Q: The target is a Knr4/Smi1-like domain-containing protein from Gammaproteobacteria: MSNLIKDLEHLLEKLPIDYKNALLSGSVFEADFKDDEEHWYSPFILWSKEEVESYQPDYGSELSSYLAIGSNGGGETYLLNLIDESVSVCDLIAGKDSLEYVAQNYSELLALLNN

The starting binder is an antibody Fv: VH: QVQLPESGPRLVKPSETLSLTCSVSGESVSSSKIWWTWIRQHPGKGLEWIGNINNRENTKYSPSLKTRLTISIDTSKNQFYLRLNSATAADTAVYYCARVAYLRAVGPLQGYGTDVWGQGTTVTVSS VL: DIVMTQSPLSLPVTPGEPASISCRSSQSKKKKKRHIKVDWYLQKPGQSPQLLIYLVSFRFSGVPDRFSGSGSGTYFTLKISRVEAEDVGVYYCMQSLFGPPTFGQGTKVEIK

A model of the two together, with the target as the first chain:
């Protein structure tokens, strides 16, 4: 997930099709999760293509298969696993041990959101 | 140069409705990734979040106030509003409107912060 | 609701000296390794609050670098490396990631 990931044009063929279609259509939004009573502000913010290109972390080798696609507005980042298409959330300040599964793919992630 | 002046009555009788307006200038209330927010400060005391509304009209209300509280937005006037029913003396405070914005720190690290505050308006609830 | 507890509540300072304010959150019962994040605000006499620090340690635009934030878990600190007269006022920590946003009680900083 180094500087190469910041150029999404090289990655387009590797993206899961459901996320690729959202990215290319310019999908940008913020949403709550269904049944979420804990967050005061919307805990899912989907990044634009430009933001995805601009906001990628320096992952090192442990998270090299991940692409950051959004945030929760509280210092946590949603990561798409480019190998298995799953979406997780990670507190990048606390590090990779905070990685937590959210959904099996982008489409299933959308099914968890109110909008 | 975003400015958030508050306006409304300075004196409210007990059991009446406290109503305030925030007039937003320098930015549209329809902006994404913004929560338009009401905060109050009781005399000689600290700050208390009341609630907020975003451009999609999603609202979040303080649990202690939610049964009496309505926050609304009018995009044509570029304003948002506070309505607190059944006022009591405990509602006496300085009321602020505020902008909570999505702030970038470093790379993917992003968080909301209350980056613009109105000047505040004092509301007294008294017979 | 997460309770934020500041210490001290009153902090007389001498200009040019360092100052430190702490903020402690009540513990969440959540198992997850995710942590609360705190912001810091300053309310100068007769003014509205202003944002100083967000996400624990990041200075908001225009905030002098003599202000720094740190901490993790349930314990957070705002430091002023060299206090200036313009730094007087009431400092509030705040969290908003989990549950309603909650402020600490405030720390009044004033010149001795």
């Amino acid at each position: 997930m180094s500087n190469l990931i910041k150029d999404l044009e090289h990655l387009l063929e590797k993206l899961p099709i459901d996320y690729k279609n959202a990215l290319l259509s310019g999908s940008v939004f913020e949403a709550d999760f269904k049944d979420d009573e804990e967050h005061w502000y919307s805990p899912f913010i989907l990044w634009s293509k430009e933001e995805v290109e601009s906001y990628q972390p320096d992952y090192g080798s442990e998270l090299s298969s991940y692409l950051a696609i959004g945030s929760n507005g509280g210092g946590e980042t949603y990561l798409l696993n480019l190998i298995d298409e799953s979406v997780s959330v990670c507190d990048l300040i606390a590090g990779k041990d905070s990685l937590e599964y959210v959904a099996q793919n982008y489409s299933e992630l959308l099914a968890l959101l109110n909008n | 140069q975003v400015q958030l002046p508050e306006s409304g009555p300075r004196l409210v009788k007990p059991s009446e409705t406290l109503s305030l307006t925030c007039s937003v200038s320098g930015e549209s209330v329809s902006s994404s990734k913004i929560w338009w927010t009401w905060i109050r400060q009781h005399p000689g005391k600290g700050l208390e979040w009341i609630g907020n509304i975003n451009n999609r009209e999603n609202t979040k209300y303080s649990p202690s106030l939610k049964t009496r509280l309505t926050i609304s937005i009018d995009t044509s006037k570029n304003q948002f509003y506070l309505r607190l029913n059944s006022a009591t003396a405990a509602d006496t405070a300085v009321y602020y409107c505020a902008r909570v914005a999505y702030l970038r720190a470093v790379g993917p690290l992003q968080g909301y912060g209350t980056d613009v505050w109105g000047q505040g308006t004092t509301v007294t609830v008294s017979s | 609701d997460i309770v934020m507890t500041q210490s001290p509540l009153s902090l007389p300072v001498t200009p040019g000296e360092p100052a430190s304010i702490s903020c402690r959150s009540s513990q969440s019962k959540k198992k997850k390794k995710r942590h609360i994040k705190v912001d810091w605000y300053l309310q100068k006499p007769g003014q509205s609050p202003q944002l100083l620090i967000y996400l624990v340690s990041f200075r908001f635009s225009g905030v002098p670098d003599r202000f720094s934030g740190s901490g993790s878990g349930t314990y957070f600190t705002l430091k002023i490396s060299r206090v200036e007269a313009e730094d007087v006022g009431v400092y509030y920590c705040m969290q908003s990631l989990f549950g309603p946003p909650t402020f600490g009680q405030g720390t009044k900083v004033e010149i001795k």

Where do they meet?

A: Mostly on target loops, around aromatic W40 and Y41, a glycine run from G73 to G75, and hydrophobic L92 and I93. Target I45, W47 and Y55 add packing surface, while E30, E51 and E76 supply negative charge. All structures and binding effects here are computed, not measured. Binder residues are marked heavy or light, the others belong to the target, and numbering is sequential along each chain.

Q: What does heavy R104Q with light L97I do in the first round?

A: Predicted affinity increases, making this the reference, the design to beat. In CDR-H3, heavy Q104 rests against Y55 as the arginine did and adds a hydrogen bond to it. In CDR-L3, light I97 only grazes H39 and G74, where leucine packed. The new bond may explain the gain, though neither edit is isolated.

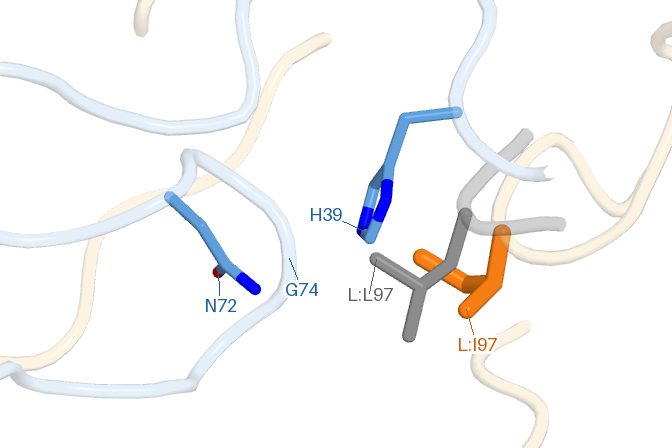
Light L97I near target H39, N72 and G74, with the old side chain gray, the new one orange and target residues blue. Throughout, dashed lines are the polar contacts of just the one model drawn; the text goes by what most predictions agree on, which may be fewer bonds.

Q: And heavy G111N with light P100I?

A: Computed binding goes down sharply. Heavy N111 stays loosely beside the glycine run, but light I100 loses the proline's contact with W40. The binder shifts, and heavy W35 and heavy W49 come away from Y41 and W40, respectively.

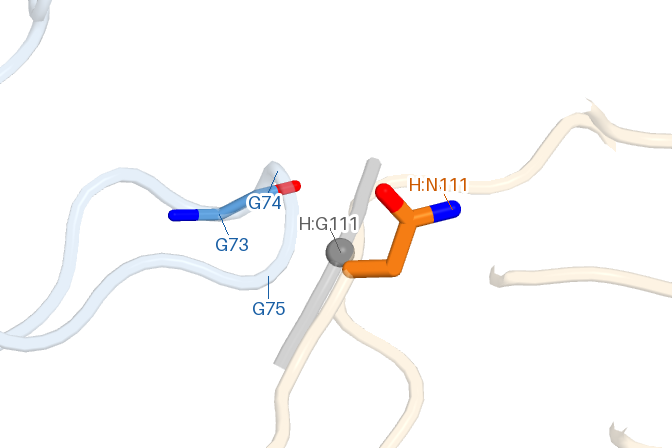
Heavy G111N beside target G73, G74 and G75.

Q: What about heavy G107T with light I97R?

A: That is expected to be a weaker binder. Heavy T107 meets Y55, and light R97 forms a salt bridge with E76. However, heavy Q110 loses W47 and heavy Q104 stops packing against Y55, which may outweigh those gains.

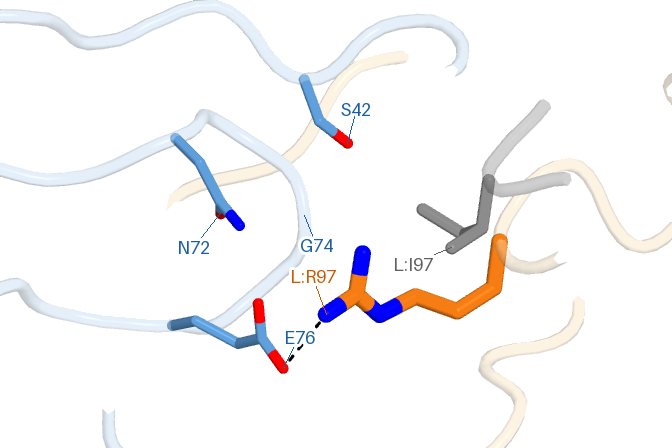
Light I97R with target S42, N72, G74 and E76.

Q: How does heavy I34V with light H35E fare?

A: Predicted affinity is about the same, so the reference stays. Neither side chain at heavy 34, in CDR-H1, steadily touches the target. In CDR-L1, light E35 still meets A94 and trades packing against D91 for a backbone hydrogen bond.

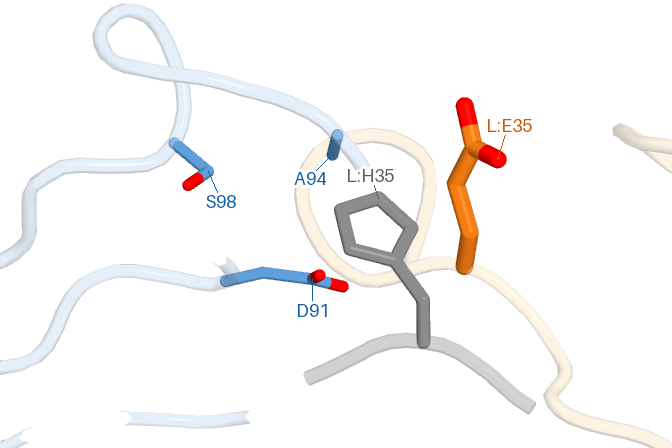
Light H35E near target D91, A94 and S98.

Q: What comes of light F98K/P101M?

A: The pair is predicted to diminish binding greatly. Light K98 gives up the phenylalanine's contact with E38, and light M101 lies against Y41 instead of W40. Light G99 also loses its backbone hydrogen bond to W40, suggesting that the original residues shape CDR-L3 around that tryptophan.

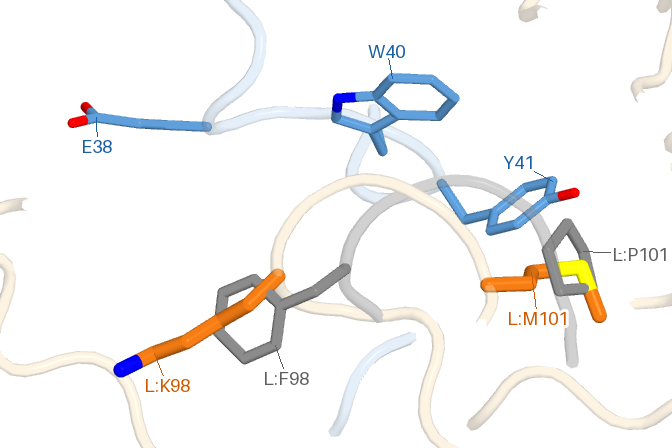
Light F98K/P101M with target E38, W40 and Y41.

Q: And heavy Y102P/L109Y?

A: Predicted affinity decreases steeply. Heavy P102 loses the tyrosine's packing against I45 and G73 and its hydrogen bond to S71. Heavy Y109 keeps L92 but lets go of G75 and I93. Proline's restricted backbone may also distort CDR-H3.

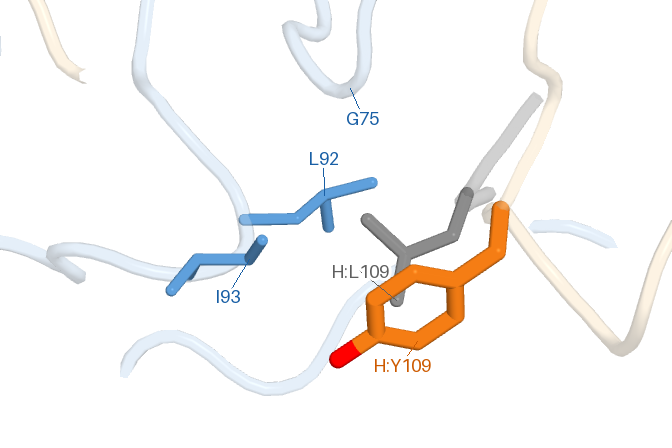
Heavy L109Y beside target G75, L92 and I93.

Q: What happens with heavy G107F and light S96Y?

A: Computed binding goes down. Heavy F107 reaches Y55, while light Y96 keeps Y41 and adds a hydrogen bond to the G73 backbone. As with threonine at heavy 107, though, heavy Q104 loses its Y55 packing and heavy Q110 its W47 hydrogen bond, so a side chain here may displace its neighbours.

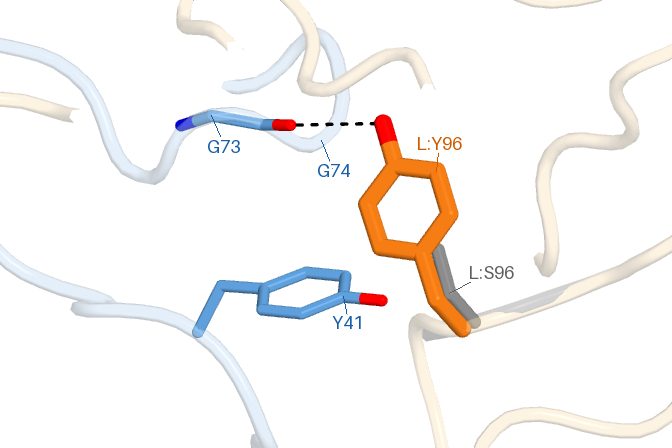
Light S96Y with target Y41, G73 and G74.

Q: How about light S96W/P100L?

A: A weaker binder is expected. Light W96 loses the serine's contact with Y41, and light L100 the proline's with W40. Heavy-chain packing against both aromatics suffers too, perhaps because the larger side chains fit poorly.

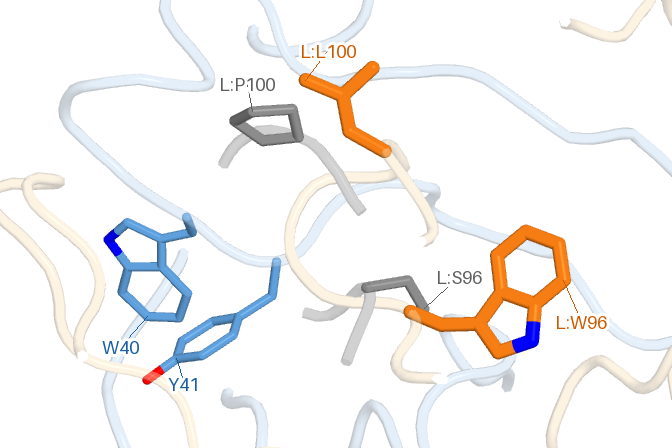
Light S96W/P100L near target W40 and Y41.

Q: What does the round with heavy L109G/Q110P show?

A: Computed binding hardly moves, and neither edit is kept. Heavy G109 gives up G75, L92 and I93. Heavy P110 meets Y55 but loses hydrogen bonds to W47, S71 and G75. Although heavy Y102 gains a bond to W47, the contacts don't explain why the losses cost so little.

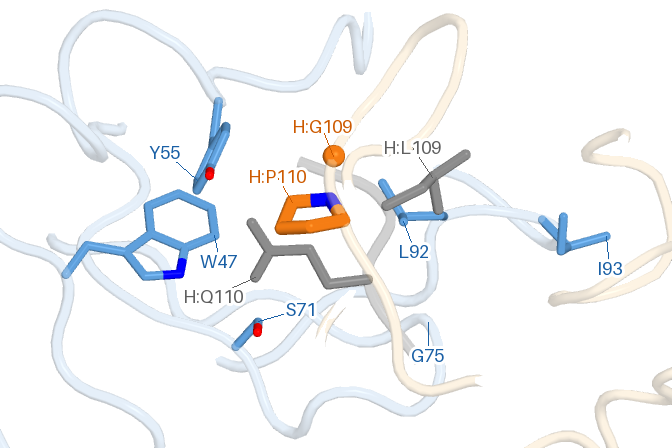
Heavy L109G/Q110P among target W47, Y55, S71, G75, L92 and I93.

Q: And heavy K33R/G111A?

A: These edits are predicted to boost binding, and both join the reference. Heavy R33, in CDR-H1, keeps the lysine's E51 salt bridge and backbone hydrogen bond to E30. Its longer side chain also lies against I45 and hydrogen-bonds to the L46 backbone. Heavy A111 settles against G74, which glycine only brushed. Either edit could be responsible.

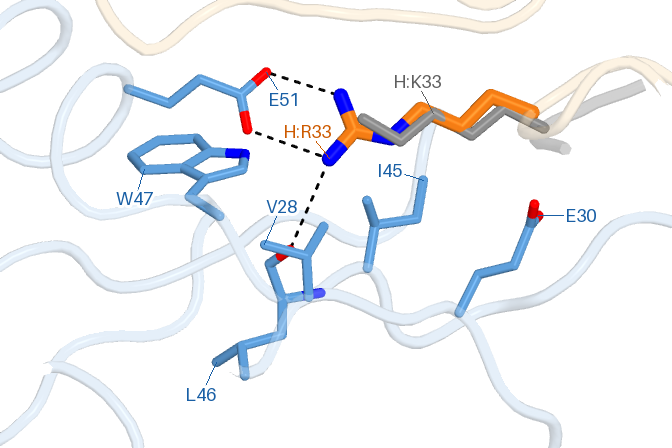
Heavy K33R with target E30, I45, L46 and E51.

Q: What follows from heavy Y112T with light P100D?

A: Computed binding goes far down. Heavy Y112 packed against Y41, I45 and G73 and hydrogen-bonded to E30 and G73, whereas threonine holds no lasting contact. Light D100 loses W40, and the binder changes position, plausibly because two anchors go at once.

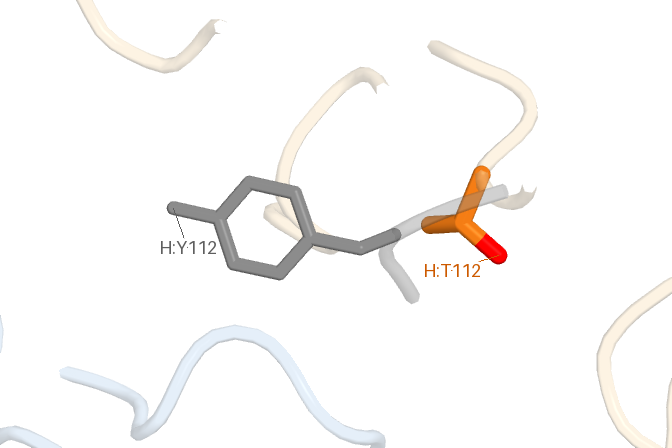
Heavy Y112T, with the old binder laid over the new pose and no target residue close enough to draw.

Q: What about heavy Q110K/Y112E?

A: This is expected to be a much weaker binder. Heavy K110 loses W47, Y55 and the backbone bond with G75. Heavy E112 keeps its backbone bond with G73 but replaces aromatic packing with a negative charge near E30. That repulsion may contribute to the accompanying shift in pose.

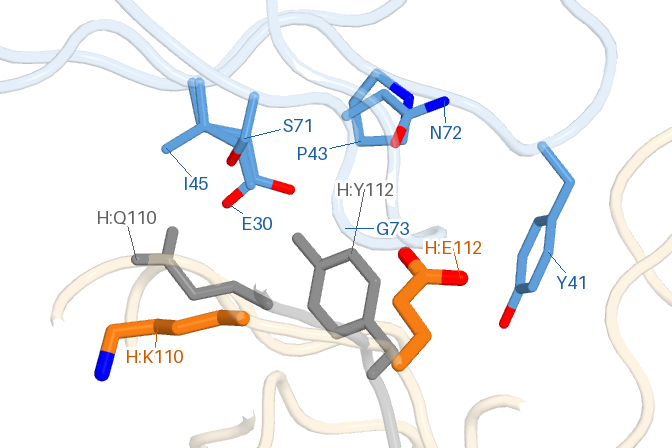
Heavy Q110K/Y112E near target E30, Y41, I45 and G73.

Q: How does heavy L109I/Q110F fare?

A: Computed binding goes up, giving a new reference. Heavy I109 touches G75, L92 and I93, where leucine in the previous reference packed only against I93. Heavy F110 loses the hydrogen bond to W47 but retains packing against W47 and Y55 and the G75 backbone bond. Its ring probably suits those aromatic neighbours. Meanwhile, heavy Q104 loses its hold on Y55.

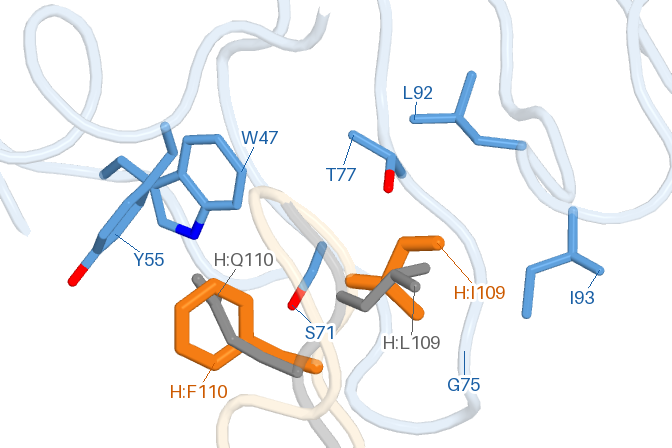
Heavy L109I/Q110F among target W47, Y55, G75, L92 and I93.

Q: And heavy Y102V with light I97V?

A: Predicted affinity is essentially unchanged, so the reference stands. Heavy V102 keeps I45 but loses G73 and the hydrogen bonds to W47 and S71, while light V97 slips off G74. New contacts, including a salt bridge from heavy R33 to E30, may compensate.

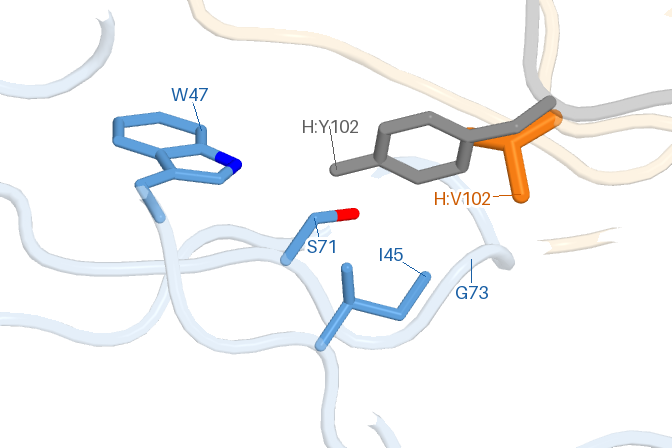
Heavy Y102V with target I45, W47, S71 and G73.

Q: What does heavy F110N with light P100R do?

A: It is predicted to diminish binding severely. The small, polar heavy N110 leaves W47 and Y55, and its backbone bonds with G73 instead of G75. Light R100 loses W40, so packing suffers at both aromatic patches.

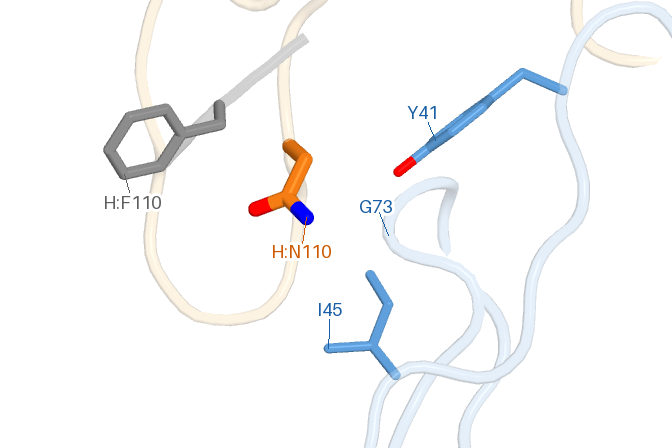
Heavy F110N near target Y41, I45 and G73, with the old binder laid over the new pose.

Q: How about heavy A111Y/Y112F?

A: Predicted affinity decreases greatly. Heavy F112 preserves the tyrosine's contacts and adds P43, while heavy Y111 merely skims G73. Elsewhere, heavy P108 loses W47 and heavy N52 its bond to the W40 backbone. Bulk at heavy 111 may unsettle the loop, but the contacts leave the cause uncertain.

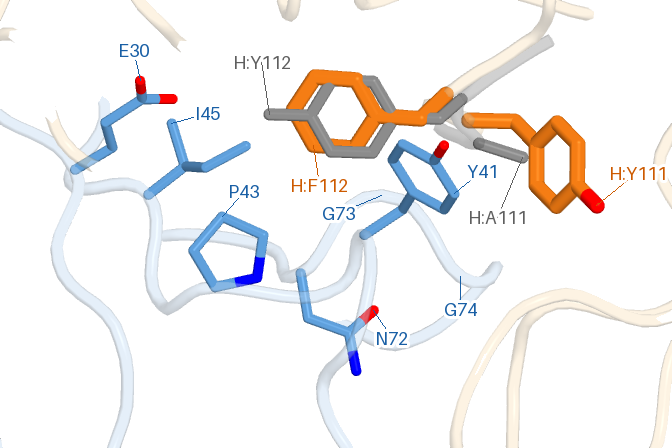
Heavy A111Y/Y112F with target Y41, P43, I45, G73 and G74.

Q: Which design is best overall?

A: The one carrying heavy K33R/R104Q/L109I/Q110F/G111A and light L97I, which is expected to be a much stronger binder than the start: VH: QVQLPESGPRLVKPSETLSLTCSVSGESVSSSRIWWTWIRQHPGKGLEWIGNINNRENTKYSPSLKTRLTISIDTSKNQFYLRLNSATAADTAVYYCARVAYLQAVGPIFAYGTDVWGQGTTVTVSS VL: DIVMTQSPLSLPVTPGEPASISCRSSQSKKKKKRHIKVDWYLQKPGQSPQLLIYLVSFRFSGVPDRFSGSGSGTYFTLKISRVEAEDVGVYYCMQSIFGPPTFGQGTKVEIK

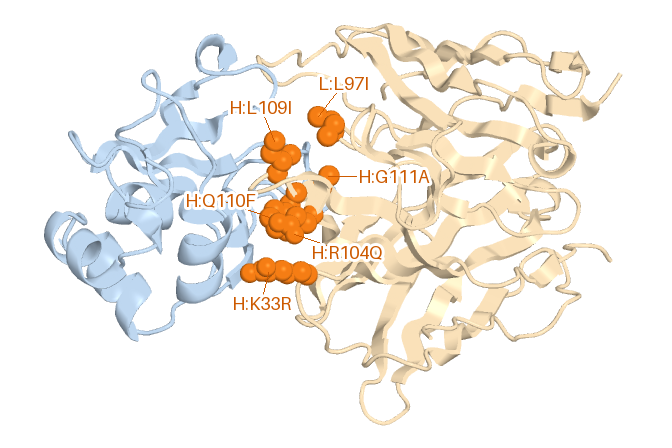
The whole final complex, with the target pale blue, the binder pale orange and side chains that differ from the start as orange spheres.

Q: What does this target want from a binder?

A: The predictions favor close packing around its aromatics. Light P100 and light P101 meet W40, heavy Y112 spans Y41, I45 and G73, and heavy F110 lies against W47 and Y55. They also favor a branched hydrophobic side chain at heavy 109 beside L92 and I93, a small one at heavy 111 by the glycine run, and arginine at heavy 33 near E51. Heavy 102 appears to accept tyrosine or valine, both of which reach I45. Because the edits come in pairs, each preference is an inference.

The predictions argue against replacing those CDR-L3 prolines, removing the ring at heavy 112 or placing an acid there, and putting proline at heavy 102. They likewise disfavor lysine or asparagine at heavy 110, bulk at heavy 111, and growing heavy G107 toward Y55 at the expense of its neighbours' contacts.